# Side-chain swaps in a nanobody against NADH dehydrogenase subunit E

The target was NADH dehydrogenase subunit E from Alphaproteobacteria: MRVILSFVLSLGLGASGGVASASAGSLAQEADINQGLFYMAVADEIRKRCGDISPRVFTALAYMRALKDEAQSRGYTEDEIEAYISDKDEKRKIRGRSDDYIRSQGAMPNDEPSLCDLGRAEIAKQSPIGKFLKAK

The starting nanobody, numbered sequentially rather than by an antibody scheme, was: QVQLVESGGGLVQPGGSLRLSCAASGFTDSNDFMTWVRQAPGKGPEWIAVIDSDGRQYRTDSTKGRFTISRDNAKNTLYLQMTSLKPEDTALYYCAKTENLLLEFEYRGPGTQVTVSS

This is the structural model for those sequences.
């Protein structure tokens, strides 16, 4: 849940008409939300394969809550968000994107030595992926 | 195939304690997270406790340390020890297995009802 200090600009300026149809899109087209899911998916692949790296579960919980809050602010219902995250086809797309990223960094999916190297690099540079990970 | 069956729910007075159990079978991967989730009527699901394959516990702040997750690997059973129960803890409690950091539920049980009422 995010509370933003927008209280100072509460004047209902009469910009009538231009209804923001933020809720008309699909979750699959919300690029920034899917980018967040992608970061978590890469971190998850690393922690699964690399025994020397563990997940930061509280960080992941807080991040997922923030992504869901943002989706809700755009007009998606809790049921729509849960259906999207659990959808097998959408999960497969995110996994494919995660595998592509891993290869782009000179690592191989399902290969522990290269995924450990990638995980350590992401942690060291404090990347959006590395923030979900810690060295054991 | 994974199956999860919860037990130990019931009616309890405020301030009381309960221990929920989740009997698990058919596990094929030991690197997963096991979770306790609750859902009150008209509300979305809330995960309240997570235990990883190394036994490390992660708990939501909303229970303020009153709930403890544990696992007995010899019995393949997950536990939720609940103390100082309050009416707002009334919910369907279920265990779930998730295999990834996105913490979506791959498998879940049917749940056990906990009702806290005077």
């Amino acid at each position: 849940m995010r509370v933003i200090l927008s209280f100072v600009l509460s004047l209902g300026l009469g910009a009538s008409g231009g209804v923001a149809s933020a809720s008309a899109g699909s979750l699959a087209q919300e690029a920034d939300i899917n980018q967040g899911l992608f970061y978590m998916a890469v971190a998850d692949e690393i922690r699964k394969r690399c025994g020397d790296i563990s997940p930061r579960v509280f960080t992941a919980l807080a991040y997922m809550r923030a992504l869901k809050d943002e989706a809700q602010s755009r007009g998606y219902t809790e049921d729509e968000i849960e259906a999207y995250i659990s959808d097998k086809d959408e999960k497969r797309k995110i996994r494919g994107r995660s595998d592509d990223y891993i290869r782009s960094q000179g690592a191989m999916p399902n290969d522990e030595p290269s995924l450990c190297d990638l995980g350590r690099a992401e942690i060291a540079k404090q990347s959006p992926i590395g923030k979900f990970l810690k060295a054991k | 195939q994974v199956q999860l069956v919860e037990s130990g729910g019931g009616l309890v007075q405020p301030g009381g304690s309960l221990r929920l159990s989740c009997a698990a079978s058919g596990f094929t991967d030991s690197n997963d997270f096991m979770t306790w989730v609750r859902q009150a009527p008209g509300k979305g699901p809330e995960w309240i406790a997570v235990i990883d394959s190394d036994g490390r516990q992660y708990r939501t702040d909303s229970t303020k340390g009153r709930f403890t997750i544990s696992r007995d690997n010899a019995k393949n059973t997950l536990y939720l020890q609940m103390t100082s129960l309050k009416p707002e803890d009334t919910a369907l409690y279920y265990c779930a297995k998730t295999e990834n950091l996105l913490l979506e539920f791959e498998y879940r049980g049917p749940g056990t009802q906990v009702t806290v009422s005077s």

All structures and binding outcomes here were predicted by computer, and none was measured.

## CDR3 near target Lys91

The first variant was Asn100→Asp + Glu104→Asn, both in the binder's CDR3 loop. Asn100 had only grazed target Asp44, Arg47 and Lys48, while Glu104 had formed a salt bridge with target Lys91. Predicted binding went up sharply, and the variant became the baseline.

In a shifted pose, Asp100 took over the salt bridge and Asn104 hydrogen-bonded to target Ser86. Binder Asn31 also reached target Lys48, and binder Trp47 met target Leu5. A neutral side chain may have suited position 104 better, with the target's acidic Glu82 nearby, but neither swap was tested alone.

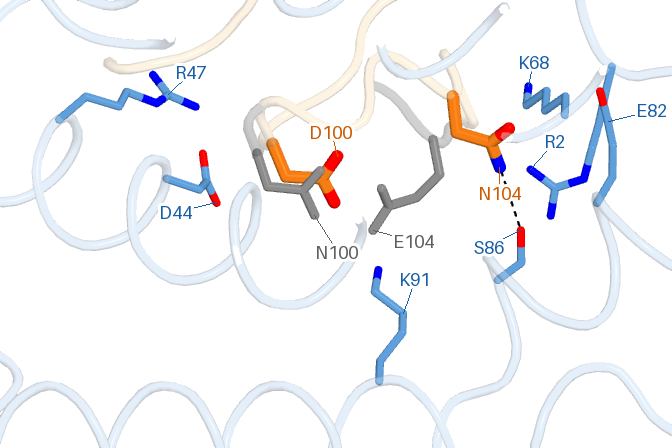
Asn100→Asp + Glu104→Asn, with old side chains in gray, new ones in orange, and target residues including Asp44, Ser86 and Lys91 in blue. Throughout, dashed lines are the polar contacts of just the one model drawn; the text follows the consensus of the predictions, so the two can differ.

## CDR1 and CDR2 around target Val57

Phe33→Trp + Tyr58→Val changed two of the binder's aromatic residues. Phe33 in CDR1 had rested against target Arg47, Pro55 and Val57, and Tyr58 in CDR2 against target Val57 and Phe58. The predicted outcome was a large loss of affinity, so the baseline stood. The variant could not be placed reliably on the target. Tryptophan may have been too bulky, or valine too short to replace a ring.

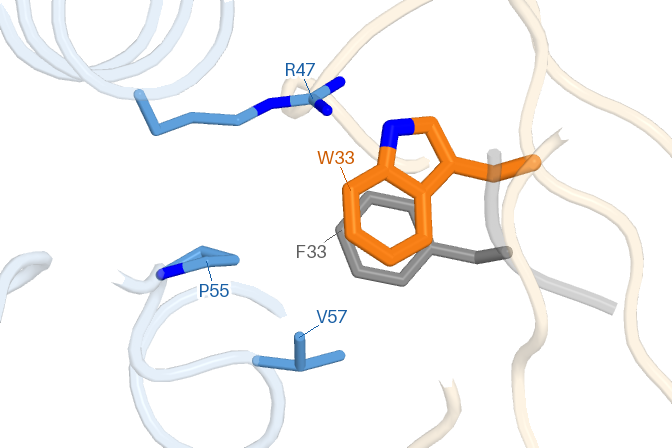
Phe33→Trp beside target Arg47, Pro55 and Val57.

Next came Asp29→Thr + Tyr58→Leu + Asp100→Asn. Asp29 in CDR1 had lacked a steady contact, Tyr58 had lain against target Val57 and Phe58, and Asp100 had paired with target Lys91. Introducing these swaps gave much looser predicted binding, and they were dropped. No dependable pose emerged. Losing the ring beside target Phe58 was a plausible cause shared with the previous variant, although other swaps accompanied it both times.

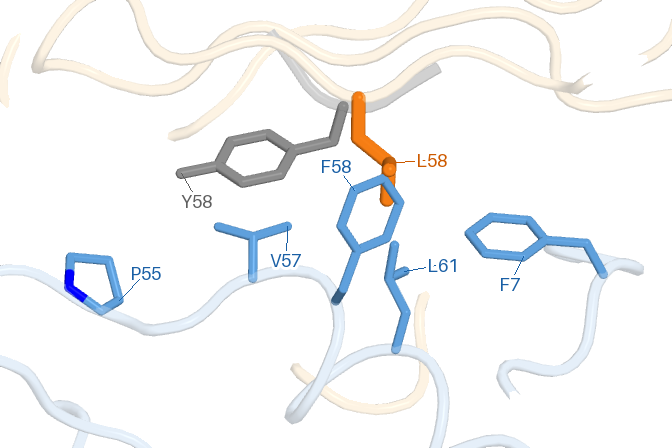
Tyr58→Leu, laid onto the earlier design's pose, near target Pro55, Val57, Phe58 and Leu61.

## CDR3 along target Ile85 and Ser86

In Asn31→Gln + Asn104→Asp, the outgoing CDR1 residue Asn31 had made a backbone hydrogen bond to target Arg47 and touched target Lys48. Asn104 had hydrogen-bonded to target Ser86. The pair was a predicted loss for binding and was not kept.

The pose moved, and Gln31 retained only the backbone bond. Asp104 lay against target Ser86 and formed a salt bridge with target Lys91. The result fitted the idea that an acid was a poor match for position 104, even when it found a positive partner, though Gln31 could also have contributed.

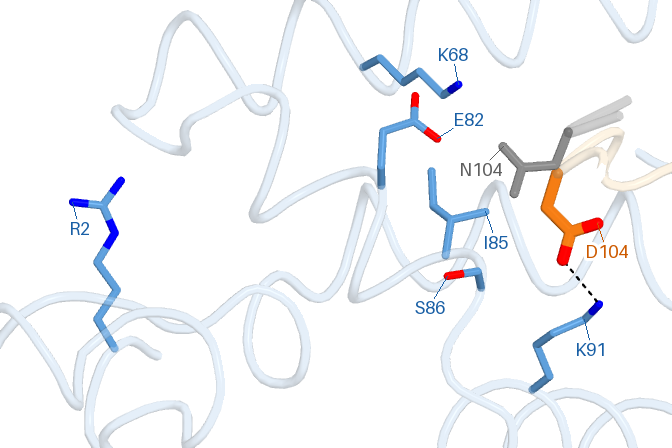
Asn104→Asp among target Glu82, Ile85, Ser86 and Lys91.

Leu102→Asn + Asn104→Ser replaced a leucine that had nestled against target Met40, Met64 and Ile85, along with the hydrogen-bond partner of target Ser86. This variant's modelled binding outperformed the baseline, and both swaps were carried forward.

With the pose shifted, Asn102 touched only target Met64, and Ser104 sat against target Ile85. Binder Pro45 and Val50 gained contacts with target Glu78 and Leu61, respectively, while binder Phe33, Trp47 and Leu103 each lost some packing. The contacts did not readily explain the gain, since a polar residue had replaced a hydrophobic one on a nonpolar surface.

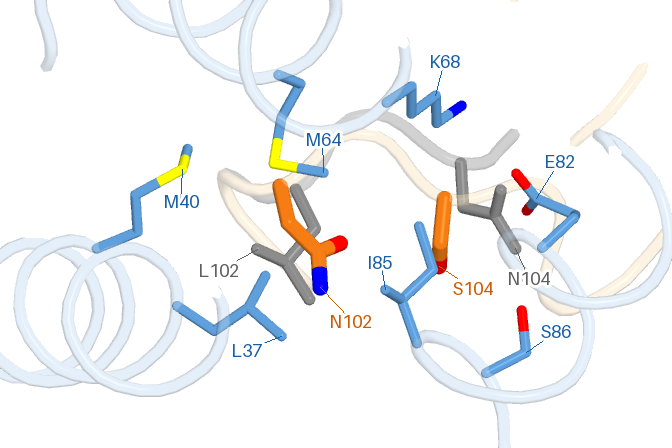
Leu102→Asn + Asn104→Ser with target Met40, Met64, Ile85 and Ser86.

Asp100→Asn + Ser104→Gly followed. Asp100 had by now bridged target Lys48 and Lys91 while sitting close to the like-charged target Asp44, and Ser104 had touched target Ile85. The swaps were predicted to leave binding about unchanged, and the baseline stayed.

Both new residues merely brushed the target, and binder Asn102 lost its contact with target Met64. Neutralizing position 100 removed attraction and repulsion together, so the effects may have cancelled.

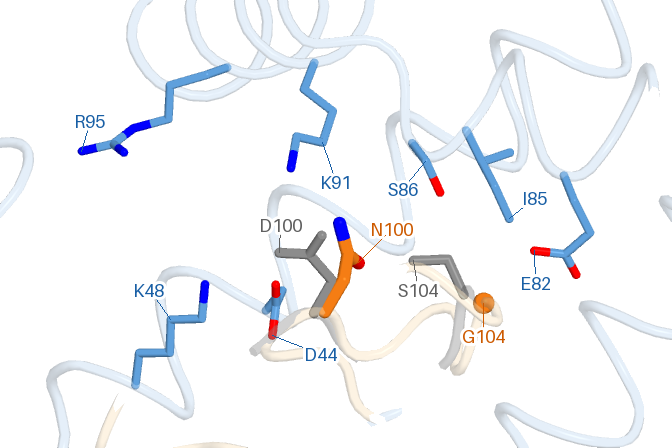
Asp100→Asn + Ser104→Gly near target Asp44, Lys48, Ile85 and Lys91.

## The loops facing target Asp44 and Arg47

Asn31→Phe + Leu101→Glu altered both CDR1 and CDR3. Asn31 had hydrogen-bonded with target Arg47 and Lys48. Leu101 had fitted against target Asp44, Pro55 and Ala60, with a backbone hydrogen bond to that aspartate. Predicted binding went down steeply, and the variant was set aside. Its position on the target was uncertain. A carboxylate in a largely nonpolar site beside target Asp44 would probably be costly, and phenylalanine could not supply asparagine's side-chain hydrogen bond.

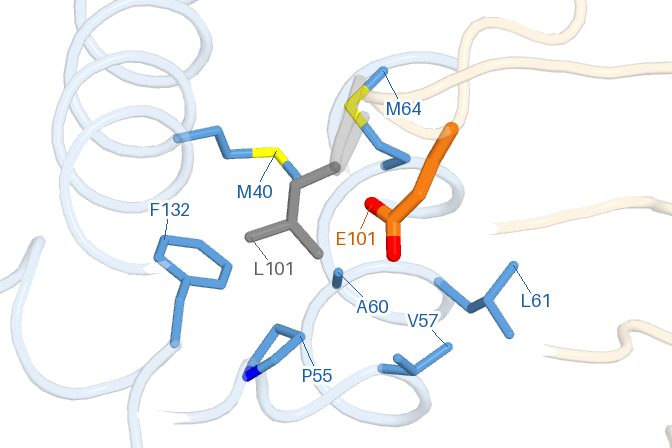
Leu101→Glu, laid onto the earlier design's pose, with target Met40, Pro55, Val57 and Ala60.

Asn31→Asp + Glu99→Gln + Leu101→Ser revisited those two sites and added CDR3's Glu99, whose backbone had hydrogen-bonded to target Arg47 and Lys48. The computed outcome was a large loss of affinity, leaving the baseline in place.

In a rearranged complex, Asp31 formed a salt bridge with target Arg47, Gln99 had no lasting contact, and Ser101 hydrogen-bonded to target Asp44. The new polar links apparently could not make up for the leucine's packing, the backbone bonds at position 99, or both.

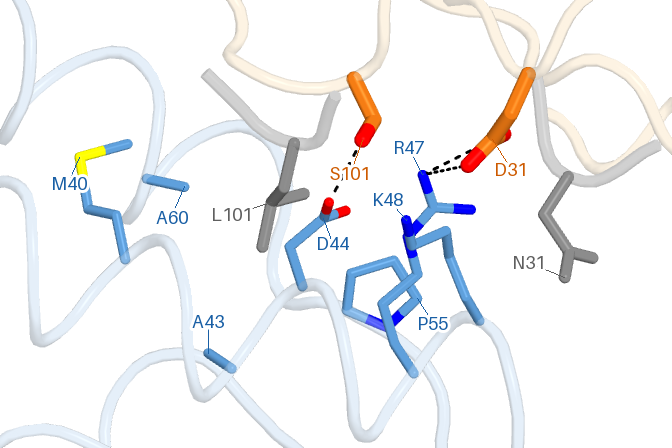
Asn31→Asp + Leu101→Ser beside target Asp44, Arg47, Lys48, Pro55 and Ala60.

Asp100→Asn + Phe105→Leu replaced the acid that had bridged target Lys48 and Lys91, plus a CDR3 residue that had leaned on target Glu82 and made a backbone hydrogen bond to it. With these swaps, predicted binding held roughly steady, and they were not adopted.

Asn100 barely reached target Asp44 and Lys91, while Leu105 preserved both interactions with target Glu82. This suggested that the baseline needed neither the charge at position 100 nor a ring at 105.

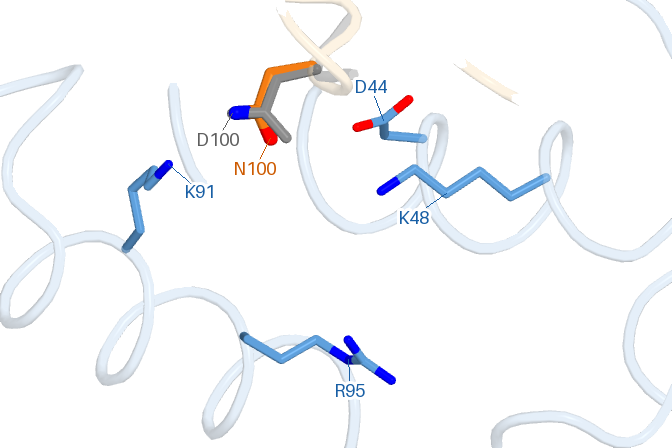
Asp100→Asn with target Asp44, Lys48, Lys91 and Arg95.

The next variant was Asn31→Asp + Phe33→Tyr + Ser104→Thr. Asn31 had bonded with target Arg47 and Lys48, Phe33 had covered target Arg47 and Val57, and Ser104 had met target Ile85. The combination was a large predicted loss for binding and was discarded.

Tyr33 lay against target Arg47 and Pro55, but Asp31 and Thr104 made only glancing contact, and binder Phe105 lost its hold on target Glu82. Although each swap looked conservative, together they seemed to loosen separate parts of the interface.

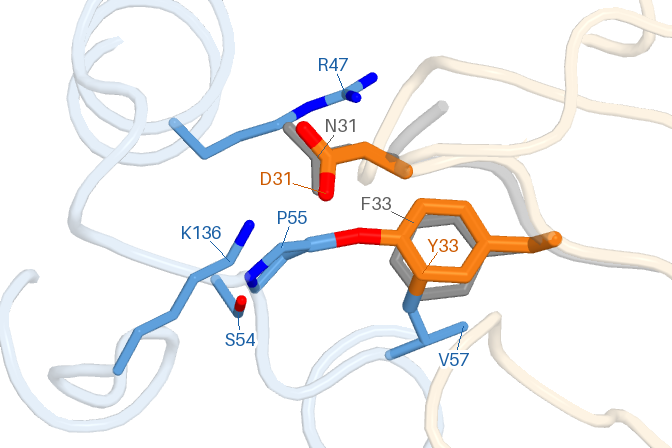
Asn31→Asp + Phe33→Tyr, with the old binder laid onto the new pose, near target Arg47, Pro55 and Val57.

## The length of CDR3, and Phe33 in CDR1

Asn102→Glu + Ser104→Arg + Phe105→Arg put charges where the old residues had touched target Met64, Ile85 and Glu82, respectively. Its modelled binding fell far short of the baseline, which was retained.

The binder shifted, leaving Glu102 against target Met40, Arg104 against target Lys91, and Arg105 just skimming target Ser86. Binder Glu106 lost its salt bridge to target Lys91. An acid on a nonpolar surface and an arginine beside a lysine were both likely liabilities.

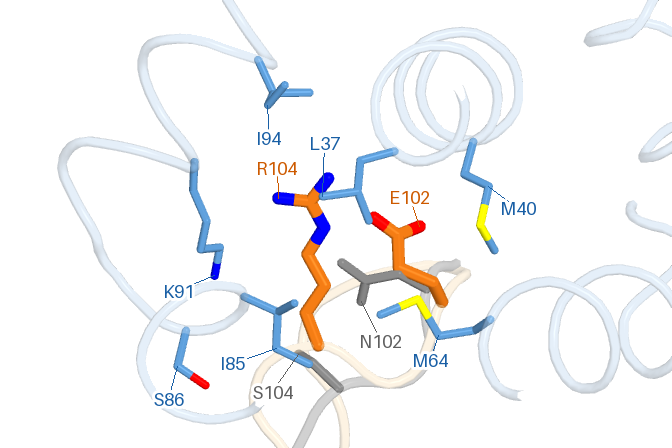
Asn102→Glu + Ser104→Arg among target Met40, Met64, Ile85 and Lys91.

Asp100→Ser + Leu101→Tyr exchanged the partner of target Lys48 and Lys91 and the leucine seated against target Asp44, Pro55 and Ala60. It was predicted to weaken binding greatly and went no further. No trustworthy pose was found. Because variants with a neutral Asn100 had been tolerated on this baseline, suspicion fell more on the tyrosine, which may have been too large for the leucine's site.

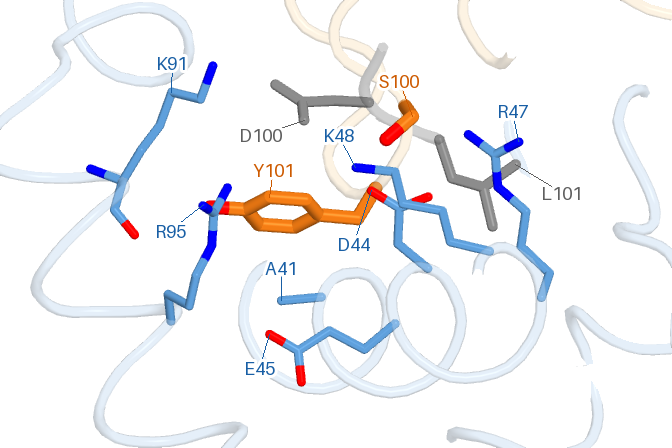
Asp100→Ser + Leu101→Tyr, laid onto the earlier design's pose, near target Asp44, Arg47, Lys48 and Lys91.

In Phe33→Arg + Asp100→Ala + Phe105→Glu, the departing Phe33 had contacted target Arg47 and Val57, Asp100 the two target lysines, and Phe105 target Glu82. Expected binding dropped a long way, so the baseline remained. The pose was too uncertain to assign contacts. Repulsion was a reasonable guess, as the old pose would have put Arg33 by target Arg47 and Glu105 by target Glu82.

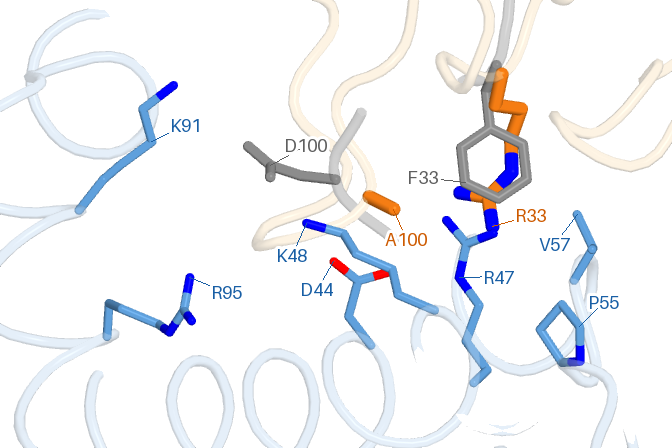
Phe33→Arg + Asp100→Ala with target Arg47, Lys48, Val57 and Lys91.

Phe33→Gln + Ser104→His + Glu106→Gln replaced the same CDR1 ring, the serine against target Ile85, and a CDR3 acid paired with target Lys91. The predicted outcome was a large loss of affinity, and none of the swaps was kept. Again there was no reliable placement. Every variant that changed Phe33 had fared much worse, hinting that its plain ring mattered, though it was never changed alone.

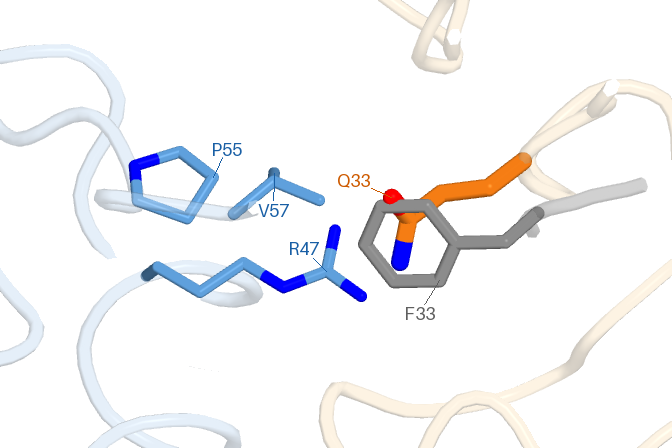
Phe33→Gln beside target Arg47, Pro55 and Val57.

## The target helices around Met40 and Met64

Asp54→Tyr + Asn102→Phe + Leu103→Phe introduced three rings. Asp54 in CDR2 had made no consistent contact, Asn102 had touched target Met64, and Leu103 had touched target Leu61. These swaps gave tighter predicted binding, and the variant became the baseline.

Phe102 spread across target Leu37, Met40, Met64, Ile85 and Lys91, and Phe103 reached target Val57 as well as Leu61. Tyr54 lay on target Gly51 and hydrogen-bonded to the backbone of target Lys48, while binder Arg56 gained a bond to the backbone of target Gly51. Fuller coverage of the nonpolar surface probably helped, but its effect could not be separated from that of the new CDR2 bonds.

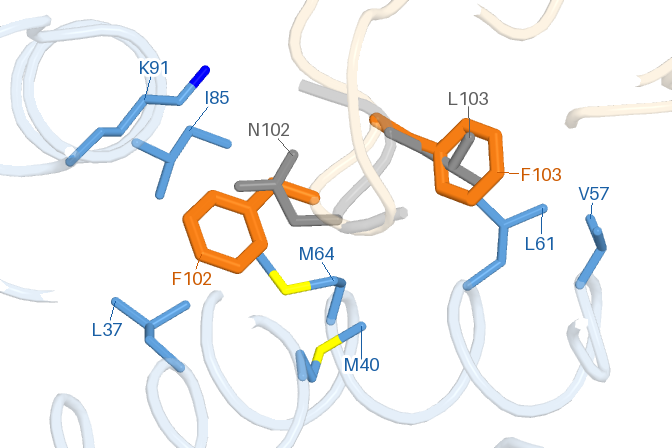
Asn102→Phe + Leu103→Phe with target Leu37, Met40, Val57, Leu61, Met64 and Ile85.

Asp100→Asn + Phe102→Ile + Ser104→Asn changed the acid paired with target Lys91, the ring spanning the target helices, and the serine on target Ile85. The set was a predicted loss for binding and was not carried forward.

Ile102 kept target Leu37, Met40 and Met64 but no longer reached Ile85 or Lys91 on the target, and both asparagines made only faint contact. Isoleucine's shorter reach may have mattered, as may the accompanying swaps.

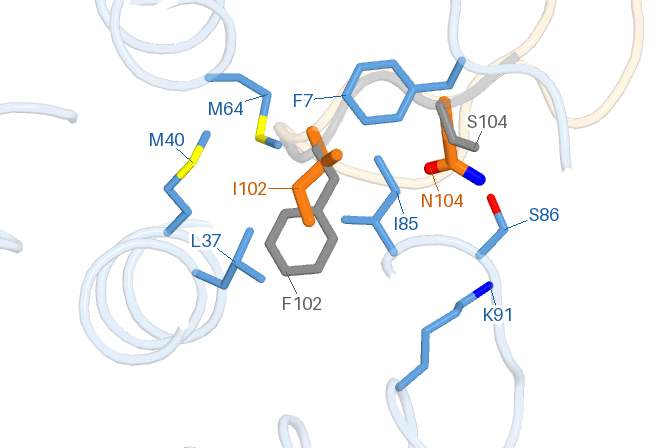
Phe102→Ile + Ser104→Asn near target Leu37, Met40, Met64, Ile85 and Ser86.

## The whole interface

The best design differed from the start by Asp54→Tyr + Asn100→Asp + Leu102→Phe + Leu103→Phe + Glu104→Ser. Its interface was modelled with confidence, and its predicted binding was far better than the starting nanobody's.

Its sequence was: QVQLVESGGGLVQPGGSLRLSCAASGFTDSNDFMTWVRQAPGKGPEWIAVIDSYGRQYRTDSTKGRFTISRDNAKNTLYLQMTSLKPEDTALYYCAKTEDLFFSFEYRGPGTQVTVSS

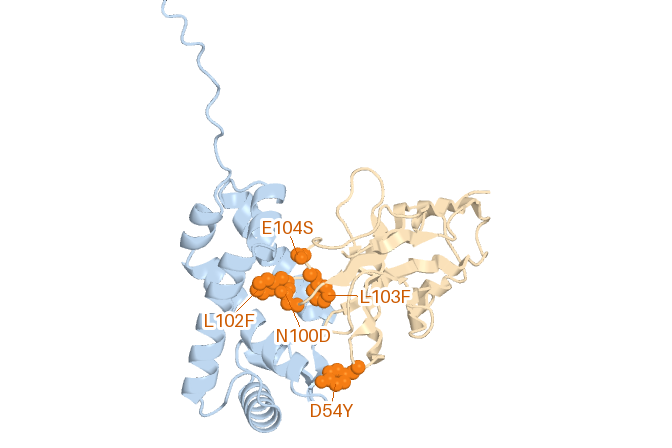
The final complex, with the target in pale blue, the binder in pale orange, and side chains that differ from the start as orange spheres.

The predictions favored a hydrophobic center in the binder's CDR3: Leu101 against target Ala43, Pro55 and Ala60, Phe102 across target Leu37, Met40, Met64 and Ile85, and Phe103 on target Val57 and Leu61. Position 102 had some latitude, since asparagine also appeared there in an improved variant. Binder Phe33 and Tyr58 added aromatic cover around target Pro55.

Around that center, the favored design had hydrogen bonds from binder Asn31, Tyr54, Arg56 and Glu99 to the target stretch from Arg47 to Gly51, and a small neutral residue at binder position 104. The charge at 100 and the ring at 105 appeared more negotiable.

The predictions disfavored variants that replaced binder Phe33, Tyr58, Leu101 or Asn31, put an acid or a bulky residue at 104, or brought new charges onto the nonpolar surface. An added salt bridge did not ensure better predicted binding. Because the swaps always came in groups, each of these preferences remained an inference.